# Design review: a minibinder for a bacterial cytoplasmic protein

The target was a bacterial cytoplasmic protein, or possibly one domain of it.

Target sequence: MTPKPIIQDPLVTDGDKYSVVLENERVRVLRYHDKPGDKTLQHAHPDYVLYAESSFKRRLTFSDGRKHEVDVKAGSIAWMKAHIHIGENIGDTNTDVILVELKENGTSDKTEKNPE

Starting binder sequence: NILDELKKYFDVYYEDYKDGEMFMFMPYEGVETTLKQLKEILKIFEEFENGDPDDVYKVLSKIIEERLKKKKKAKQ

Backbone model:
Amino acid sequence: MTPKPIIQDPLVTDGDKYSVVLENERVRVLRYHDKPGDKTLQHAHPDYVLYAESSFKRRLTFSDGRKHEVDVKAGSIAWMKAHIHIGENIGDTNTDVILVELKENGTSDKTEKNPE
Amino acid sequence: NILDELKKYFDVYYEDYKDGEMFMFMPYEGVETTLKQLKEILKIFEEFENGDPDDVYKVLSKIIEERLKKKKKAKQ
């Protein structure tokens, strides 16, 4: 019996590497920074758009144990579907990225008279 | 056609993991991403659902503009 999901927010698991740039009801914008050899704890992201501020190489380990290595160039823009992963800097440069995490659409309340 | 035009400046990478999905535009060497291209890329991302591209554009356009200004000045 597990009281709550164990998979945690990146600010909780890796708060030394993630920081909040801004947050509103539509998005949460994070900055992520690490150095060669750094490895995160397992954490979850919703859908997000990534902007690479540095070139880097990473190994992503997903919840099923699959590993994916990606070589990213500074200036890259990516769509990332929600996932649970461990990230590891396997290159010789720092990882510097901005993540724009997308919050689910708000439910129609009284601010919207017609759901359309 | 928008994707075809973007492919002139970006290496386009798509990967569908069992537990995730990534669609990346990686600029070729020497290419600087323009704000027009950012908007076009975010429009393409809109087809993956979730999120208004304007919400993302509002954030990233400022970051990219600032980076481009600093890059030009810092190099000199």

All structures and binding effects described here were computed, and none was measured.

Mutant 1. The Glu15Phe/Tyr17Leu/Glu21Ala/Pro27Val variant's predicted affinity sank far below that of the starting binder. Binder Phe15 reached target Phe62 as well as His68, but Leu17 kept only Phe62 of the pair that the tyrosine had covered. The binder shifted, and its second strand loosened at both ends: Ala21 lost the backbone hydrogen bond to target Lys81, and Val27 only grazed the surface where proline had rested against target Gly75 and Ser76. The starting binder remained the current lead.

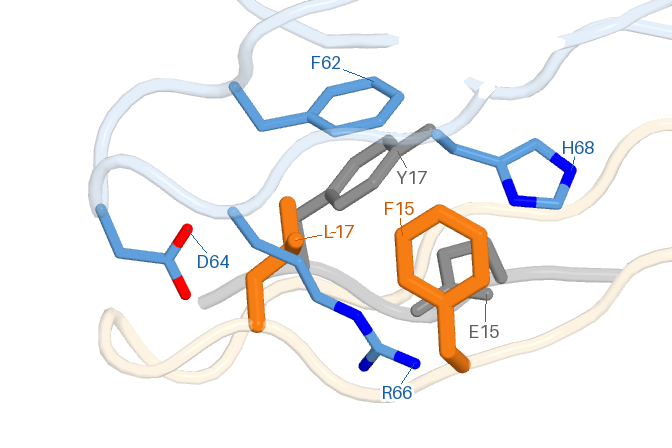
Tyr17Leu and Glu15Phe near target Phe62 and His68, with the old binder laid onto the new pose; old side chains are gray, new ones orange and target residues blue. The close-ups each come from a single predicted structure, whose polar contacts are dashed; some don't hold up in repeat predictions, and the text doesn't count them.

Mutant 2. Against the current lead, Glu49Tyr/Pro53Tyr/Asp55Tyr/Val56Tyr won on predicted binding. In the binder's loop, Tyr49 replaced a carboxylate close to target Asp47 with a ring against target Trp79. On the third helix, Tyr53 touched and hydrogen-bonded to that tryptophan, where proline had made no lasting contact. Tyr55 gave up a salt bridge to target Arg26 but hydrogen-bonded to Asn24, while Tyr56 moved from target Val49 and Val100 to Val27 and Leu102. The pose shifted, and binder Asp52 took over the salt bridge. Less repulsion and more buried surface may both have helped. All four edits were carried forward.

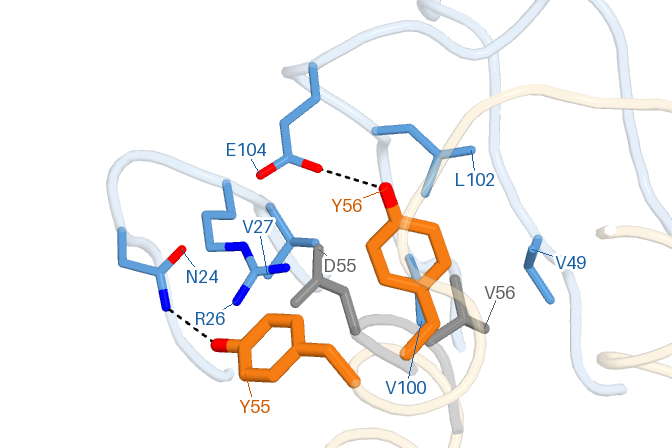
Val56Tyr and Asp55Tyr with target Asn24, Arg26, Val27 and Leu102.

Mutant 3. Asp19His/Tyr55Gln/Tyr56Leu/Arg67Trp was predicted to leave the binder holding the target less tightly. Binder His19 turned a like-charge approach to target Asp64 into a hydrogen bond, but the third helix lost polar contacts. Gln55 merely brushed target Asn24, Arg26 and Val27, and Trp67 could not keep arginine's salt bridge to target Glu53. Leu56 traded target Val27 for Val49 and Val100. The helix's losses seemingly outweighed the loop's gain, and the current lead stood.

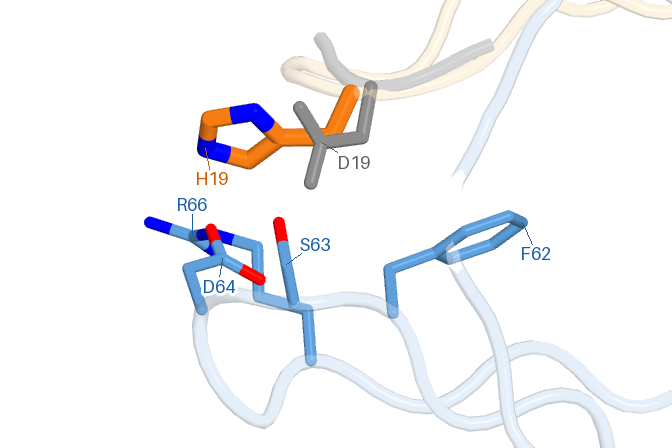
Asp19His beside target Phe62, Ser63 and Asp64.

Mutant 4. The Tyr17Phe/Asp19Glu/Glu21Ala/Tyr49Phe variant showed better predicted binding. Binder Phe17 covered target His68 as well as Phe62, and Phe49 added target Pro115 to its Trp79 contact, suggesting that neither ring needed a hydroxyl. Glu19 lost a hydrogen bond to target Ser63 and lay against Asp64 despite their like charges. Ala21 kept the backbone bond to target Lys81, so alanine alone had not forced its loss in mutant 1. No edit could be credited separately, and all four entered the current lead.

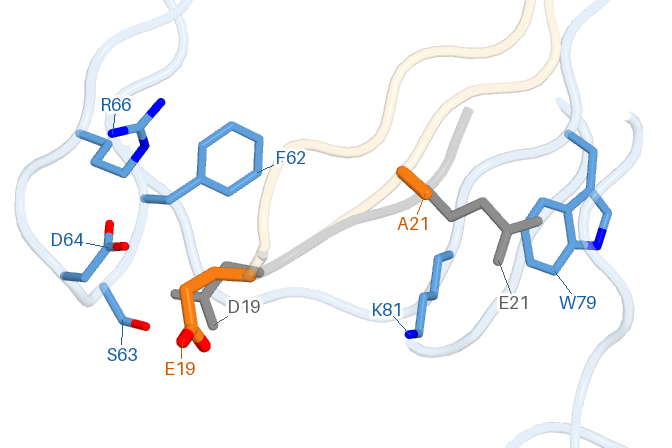
Asp19Glu and Glu21Ala with target Phe62, Asp64 and Lys81.

Mutant 5. The Phe10Leu/Phe17Leu/Phe23Met/Val59Phe variant's computed affinity fell far below the current lead's. No reliable complex emerged, so only the old contacts could inform an explanation. Binder Phe10 had scarcely reached the target, but Phe17 had covered target Phe62 and His68, and Phe23 had paired through its backbone with target Trp79. Removing three rings may have unsettled the binder's hairpin, while Phe59 may have crowded target Leu22 where valine had fitted. The mutant was dropped.

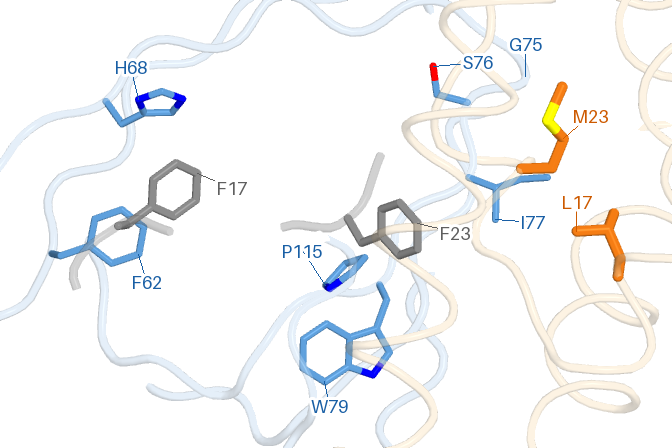
Phe23Met and Phe17Leu laid onto the earlier pose, with target Phe62, His68, Trp79 and Pro115.

Mutant 6. Compared with the current lead, Ala21Gly/Phe23Ile/Phe49Met/Tyr55Asp lost on modelled binding. Binder Gly21 and Ile23 preserved the strand's backbone bonds, but glycine no longer nestled against target Lys81, and both Ile23 and Met49 lost target Pro115. Asp55 exchanged the hydrogen bond to target Asn24 for a salt bridge to Arg26, and binder Tyr53 lost its bond to target Trp79. An exposed salt bridge may have been poor compensation, and nothing was kept.

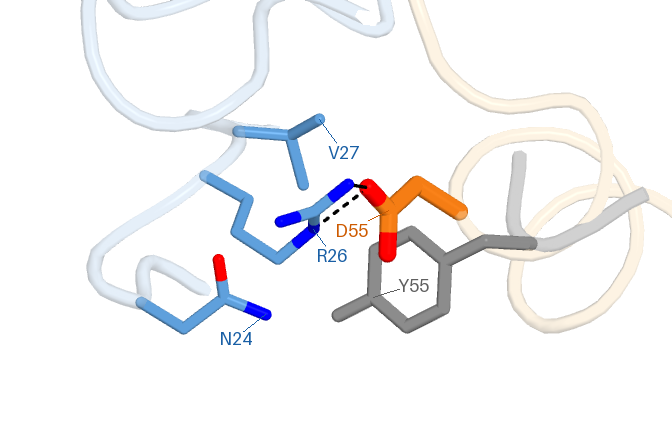
Tyr55Asp beside target Asn24, Arg26 and Val27.

Mutant 7. Tyr14Leu/Leu38Phe/Tyr53His/Ile64Tyr was expected to make the binder's grip much weaker. Leu14, on the first strand, lost the tyrosine's contacts with target Asn114 and Pro115, and His53 failed to hold target Trp79. The larger helix residues Phe38 and Tyr64 found only their predecessors' partners, target Ile77 and Tyr51. Binder Thr33 also lost its hydrogen bond to the backbone of target Gly75. Two useful tyrosines had apparently gone for little return, and the current lead stayed.

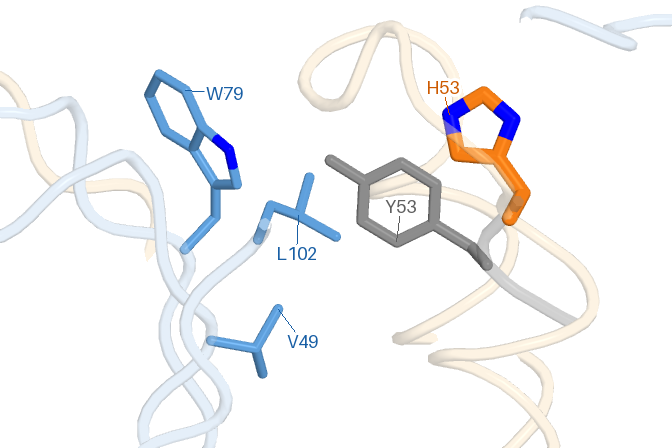
Tyr53His with target Val49, Trp79 and Leu102.

Mutant 8. The Phe25Met/Asn50Gly/Gly51Ser/Ile63Leu variant showed far poorer predicted binding. Binder Met25 retained the backbone bond to target Ile77. In the loop, Gly50 lost asparagine's contacts with target Asn105 and Lys110, and Ser51 added none. Leu63, on the third helix, kept target Val21 but exchanged Leu22 and Val29 for Ile98. These modest changes did not fully explain so large a drop, although moving a glycine could have strained the loop. The edits were discarded.

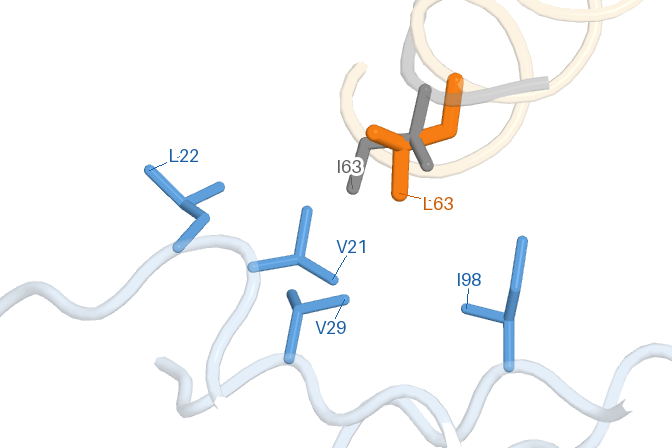
Ile63Leu among target Val21, Leu22, Val29 and Ile98.

Mutant 9. The Pro27His/Leu38Trp/Ile41Trp/Asn50Glu variant's modelled affinity dropped far beneath the current lead's, and its placement on the target was uncertain. Binder Leu38 and Ile41, on the second helix, had both leaned on target Ile77, where two tryptophans may have been too bulky. The edits also replaced the proline beside target Gly75 and Ser76 and the asparagine beside target Asn105 and Lys110. None was retained.

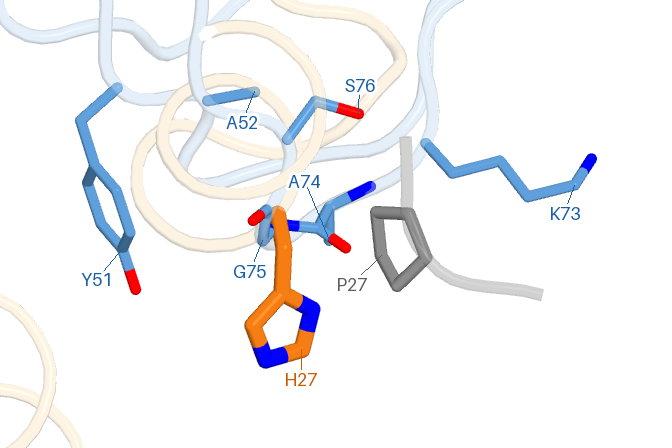
Pro27His laid onto the earlier pose, near target Gly75 and Ser76.

Mutant 10. Against the current lead, Glu15Asp/Phe23Ile/Phe48Tyr/Phe49Met was predicted to bind more weakly. Binder Phe48, on the second helix, had made a backbone bond to target Lys113 and touched Asn114 and Pro115, whereas Tyr48 held nothing consistently. Ile23 and Met49 also lost target Pro115, though Met49 reached Leu102, and Asp15 only skimmed target His68. Releasing the target's C-terminal tail was a plausible cause, and the current lead was unchanged.

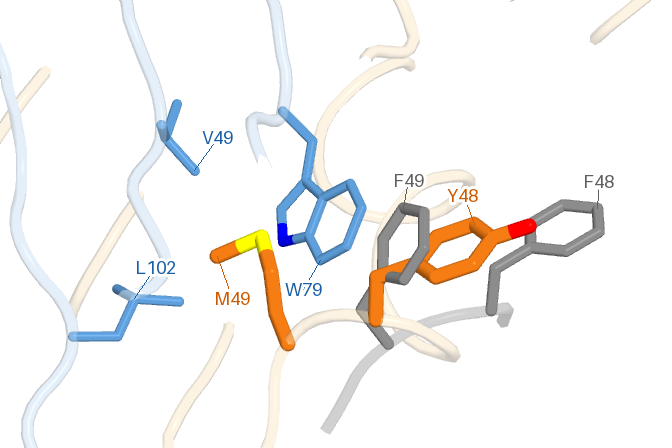
Phe49Met and Phe48Tyr near target Val49, Trp79 and Leu102, with the old binder laid onto the new pose.

Mutant 11. Ile41Met/Phe45Arg/Phe48Trp/Tyr55Trp was predicted to leave the binder attached far less tightly. Binder Phe45 had spanned target Val49, Ile77, Ala78 and Trp79, but Arg45 touched only Trp79, and its charge presumably suited this nonpolar patch poorly. Met41 gained target Trp79, and Trp48 left the tail for Trp79 and Lys81. Trp55 stayed beside target Asn24 without the hydrogen bond. The binder also shifted, separating its Thr33 from target Gly75. The mutant was set aside.

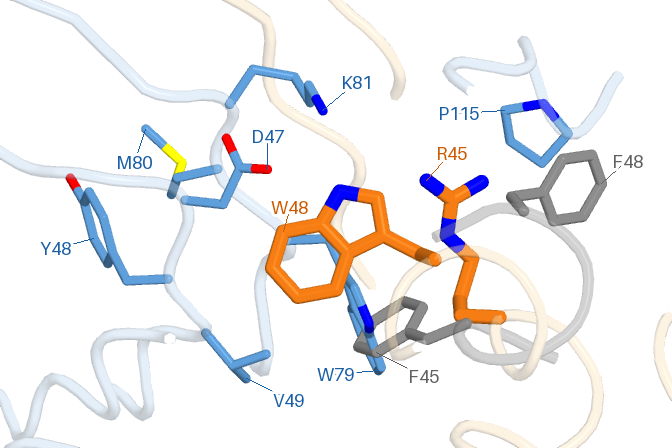
Phe48Trp and Phe45Arg near target Val49, Trp79 and Lys81, with the old binder laid onto the new pose.

Mutant 12. The Tyr14Leu/Phe23Ile/Leu42Met/Phe45Val variant showed much poorer computed binding. Like arginine before it, binder Val45 reached only target Trp79, suggesting that the site needed a ring's breadth as well as nonpolar character. Leu14 again lost target Asn114 and Pro115, and Ile23 exchanged Pro115 for contact with Trp79. Met42 simply inherited leucine's contact with target Val49. The current lead held.

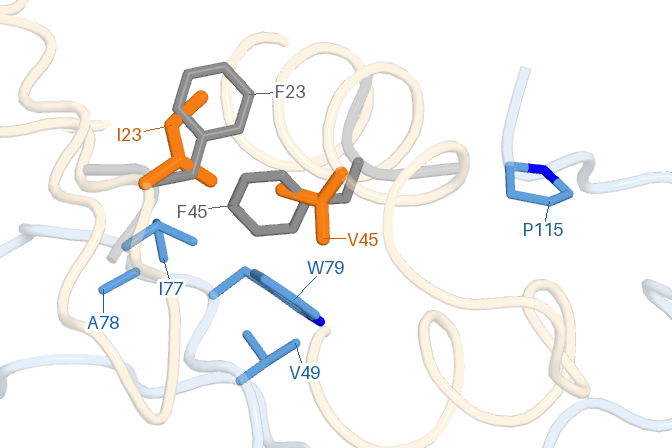
Phe45Val and Phe23Ile with target Val49, Ile77, Ala78 and Trp79.

Mutant 13. The Phe17Tyr/Glu19Asp/Phe49Glu/Tyr55Asp variant's predicted affinity ended far below the current lead's. All four edits restored starting residues. Binder Tyr17 still covered target Phe62 and His68, but Asp19 lost its close fit while remaining near target Asp64, and Glu49 brought negative charge back beside target Asp47. Asp55 regained the salt bridge to target Arg26, while binder Tyr56 slipped off target Val27 and Leu102. Repulsion and displaced rings probably both contributed, and the reversions were rejected.

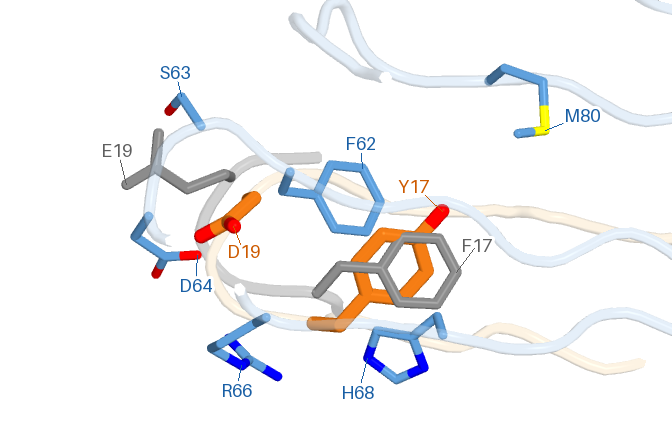
Glu19Asp and Phe17Tyr with target Phe62, Asp64 and His68.

Mutant 14. Relative to the current lead, Glu15Gln/Ala21Pro/Met24Ile/Phe48Leu lost on computed binding. Binder Gln15 gained contact with target His68, and Ile24 stayed against target Ala78. Pro21 kept the backbone bond to target Lys81, presumably through its carbonyl, since proline has no amide hydrogen. The clearest loss was at Leu48, which let go of target Lys113, Asn114 and Pro115, though its share of the decline was not isolated. No edit was adopted.

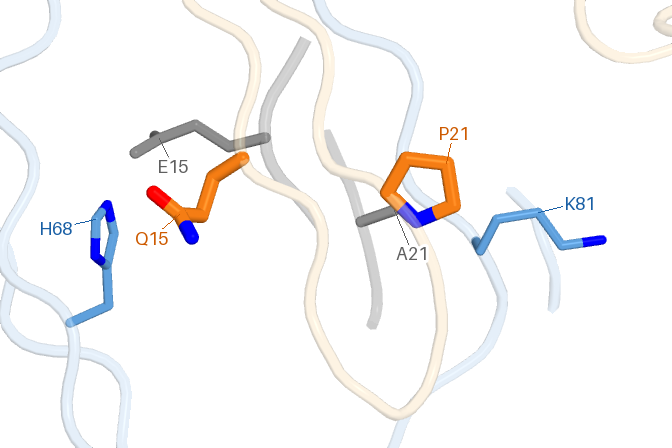
Ala21Pro and Glu15Gln with target His68 and Lys81.

Mutant 15. Met26Tyr/Leu38Trp/Phe49Val/Ile63Trp was expected to loosen binding greatly. Binder Trp63 touched only target Val21, where isoleucine had also fitted against Leu22 and Val29. Tyr26 lost target Lys73 and Val49 lost target Pro115, while Trp38 added target Tyr51. Binder Tyr53 also came away from target Trp79. The extra bulk may have kept the helices from settling, and the current lead remained.

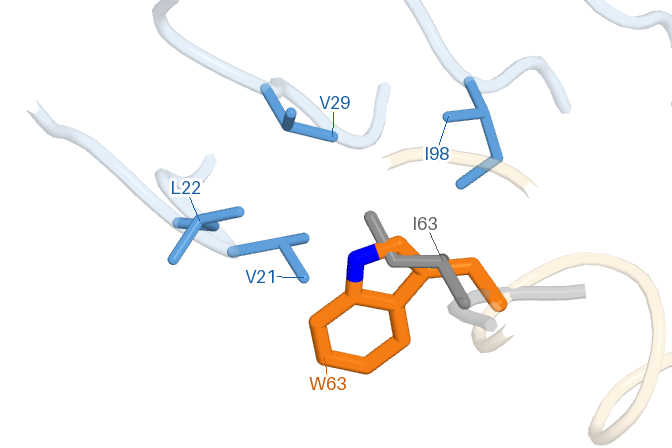
Ile63Trp among target Val21, Leu22, Val29 and Ile98.

Mutant 16. The Glu19Val/Met22Gln/Phe25Tyr/Tyr55Phe variant showed far weaker predicted binding, with no trustworthy docked structure. Gln22 and Tyr25 added polar groups to the binder's pairing strand, where methionine had met target Met80 and phenylalanine had paired with target Ile77. Phe55 lacked the hydroxyl that presumably bonded to target Asn24, and Val19 shortened a side chain that had lain against target Phe62. The cause remained unresolved, and the mutant was dropped.

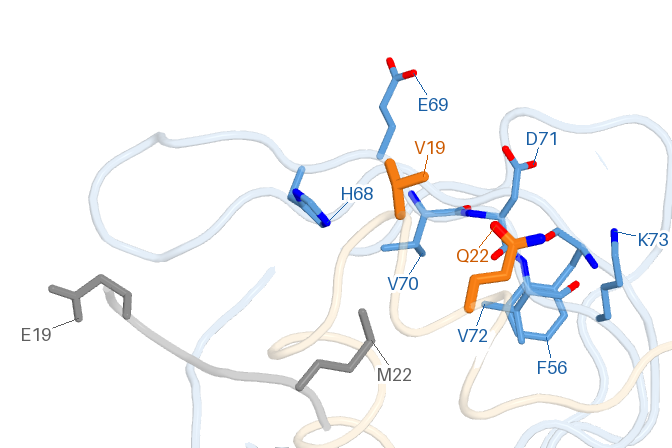
Glu19Val and Met22Gln laid onto the earlier pose, with target His68, Val70 and Val72.

Mutant 17. The Tyr14Met/Glu19Met/Ala21Tyr/Leu42Tyr variant's computed affinity lay far below the current lead's, and again no dependable pose was found. Binder Met14 removed the tyrosine that had bonded to target Asn114, while Tyr21 and Tyr42 may have crowded target Lys81 and Val49, respectively. Any benefit from Met19 removing the charge near target Asp64 was hidden. Nothing was carried forward.

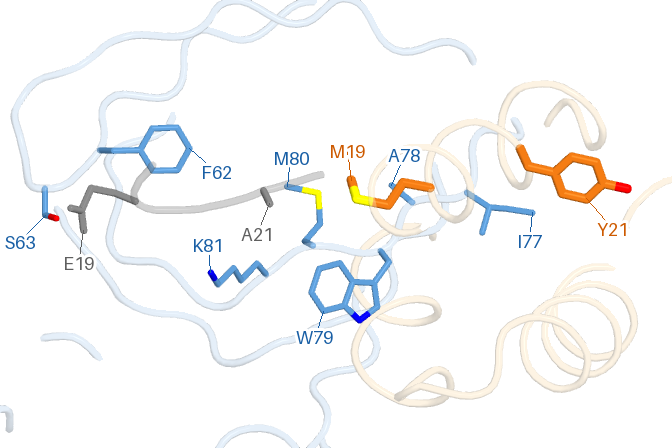
Glu19Met and Ala21Tyr laid onto the earlier pose, with target Phe62, Met80 and Lys81.

Mutant 18. Against the current lead, Glu19Thr/Phe48Tyr/Tyr53Ala/Arg67Tyr lost heavily on predicted binding. Binder Ala53 could not reach target Trp79, Tyr48 moved from the target's tail to that tryptophan, and Thr19 lost target Phe62 and Asp64. Tyr67 removed a like-charge approach to target Arg31 but forfeited the salt bridge to Glu53. The relief apparently did not offset these combined losses, and the current lead was kept.

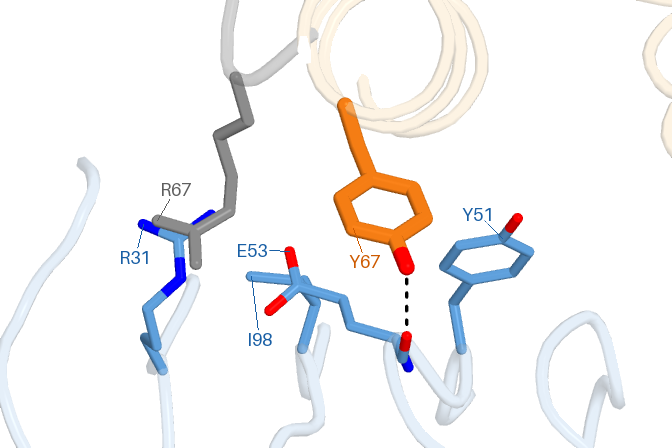
Arg67Tyr with target Arg31, Tyr51 and Glu53.

The best design overall was mutant 4, which was predicted to bind far better than the start, with a confidently modelled interface. Its net edits were Tyr17Phe/Asp19Glu/Glu21Ala/Glu49Phe/Pro53Tyr/Asp55Tyr/Val56Tyr.

Final binder sequence: NILDELKKYFDVYYEDFKEGAMFMFMPYEGVETTLKQLKEILKIFEEFFNGDYDYYYKVLSKIIEERLKKKKKAKQ

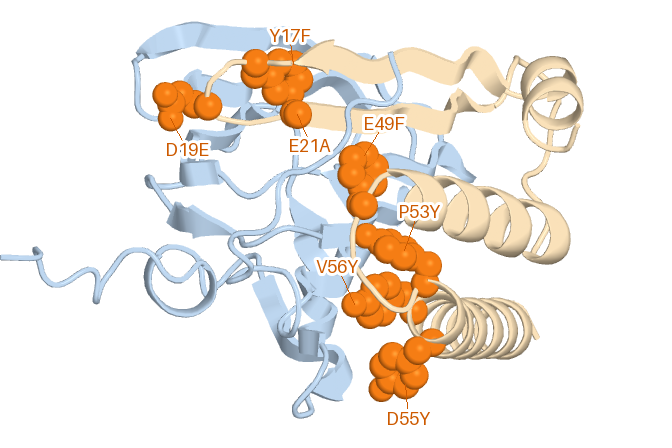
The whole final complex, with the target pale blue, the binder pale orange and side chains that differ from the start as orange spheres.

Because edits always came in groups, preferences at single positions remained inferences. The predictions favored a binder strand whose residues 21, 23 and 25 paired through the backbone with target Lys81, Trp79 and Ile77, with alanine sufficient at 21. They favored rings around target Trp79: Phe45 across the nonpolar patch, Phe49 beside it and Tyr53 adding a hydrogen bond. Binder Phe17 suited target Phe62 and His68. Binder Tyr14, Phe23 and Phe48 held the target's tail, although such a segment may be flexible and those contacts deserved caution.

Around the third helix, the predictions favored binder Tyr55 against target Asn24 and Arg26, Tyr56 against target Val27 and Leu102, and salt bridges from binder Asp52 and Arg67 to target Arg26 and Glu53. Aliphatic side chains suited binder positions 38, 41, 42, 59 and 63, with isoleucine the best tried at 63. The predictions disfavored large rings at those positions, an acid at 49 near target Asp47, a charged or small residue at 45, and the loss of the rings at 14, 48, 53 and 55.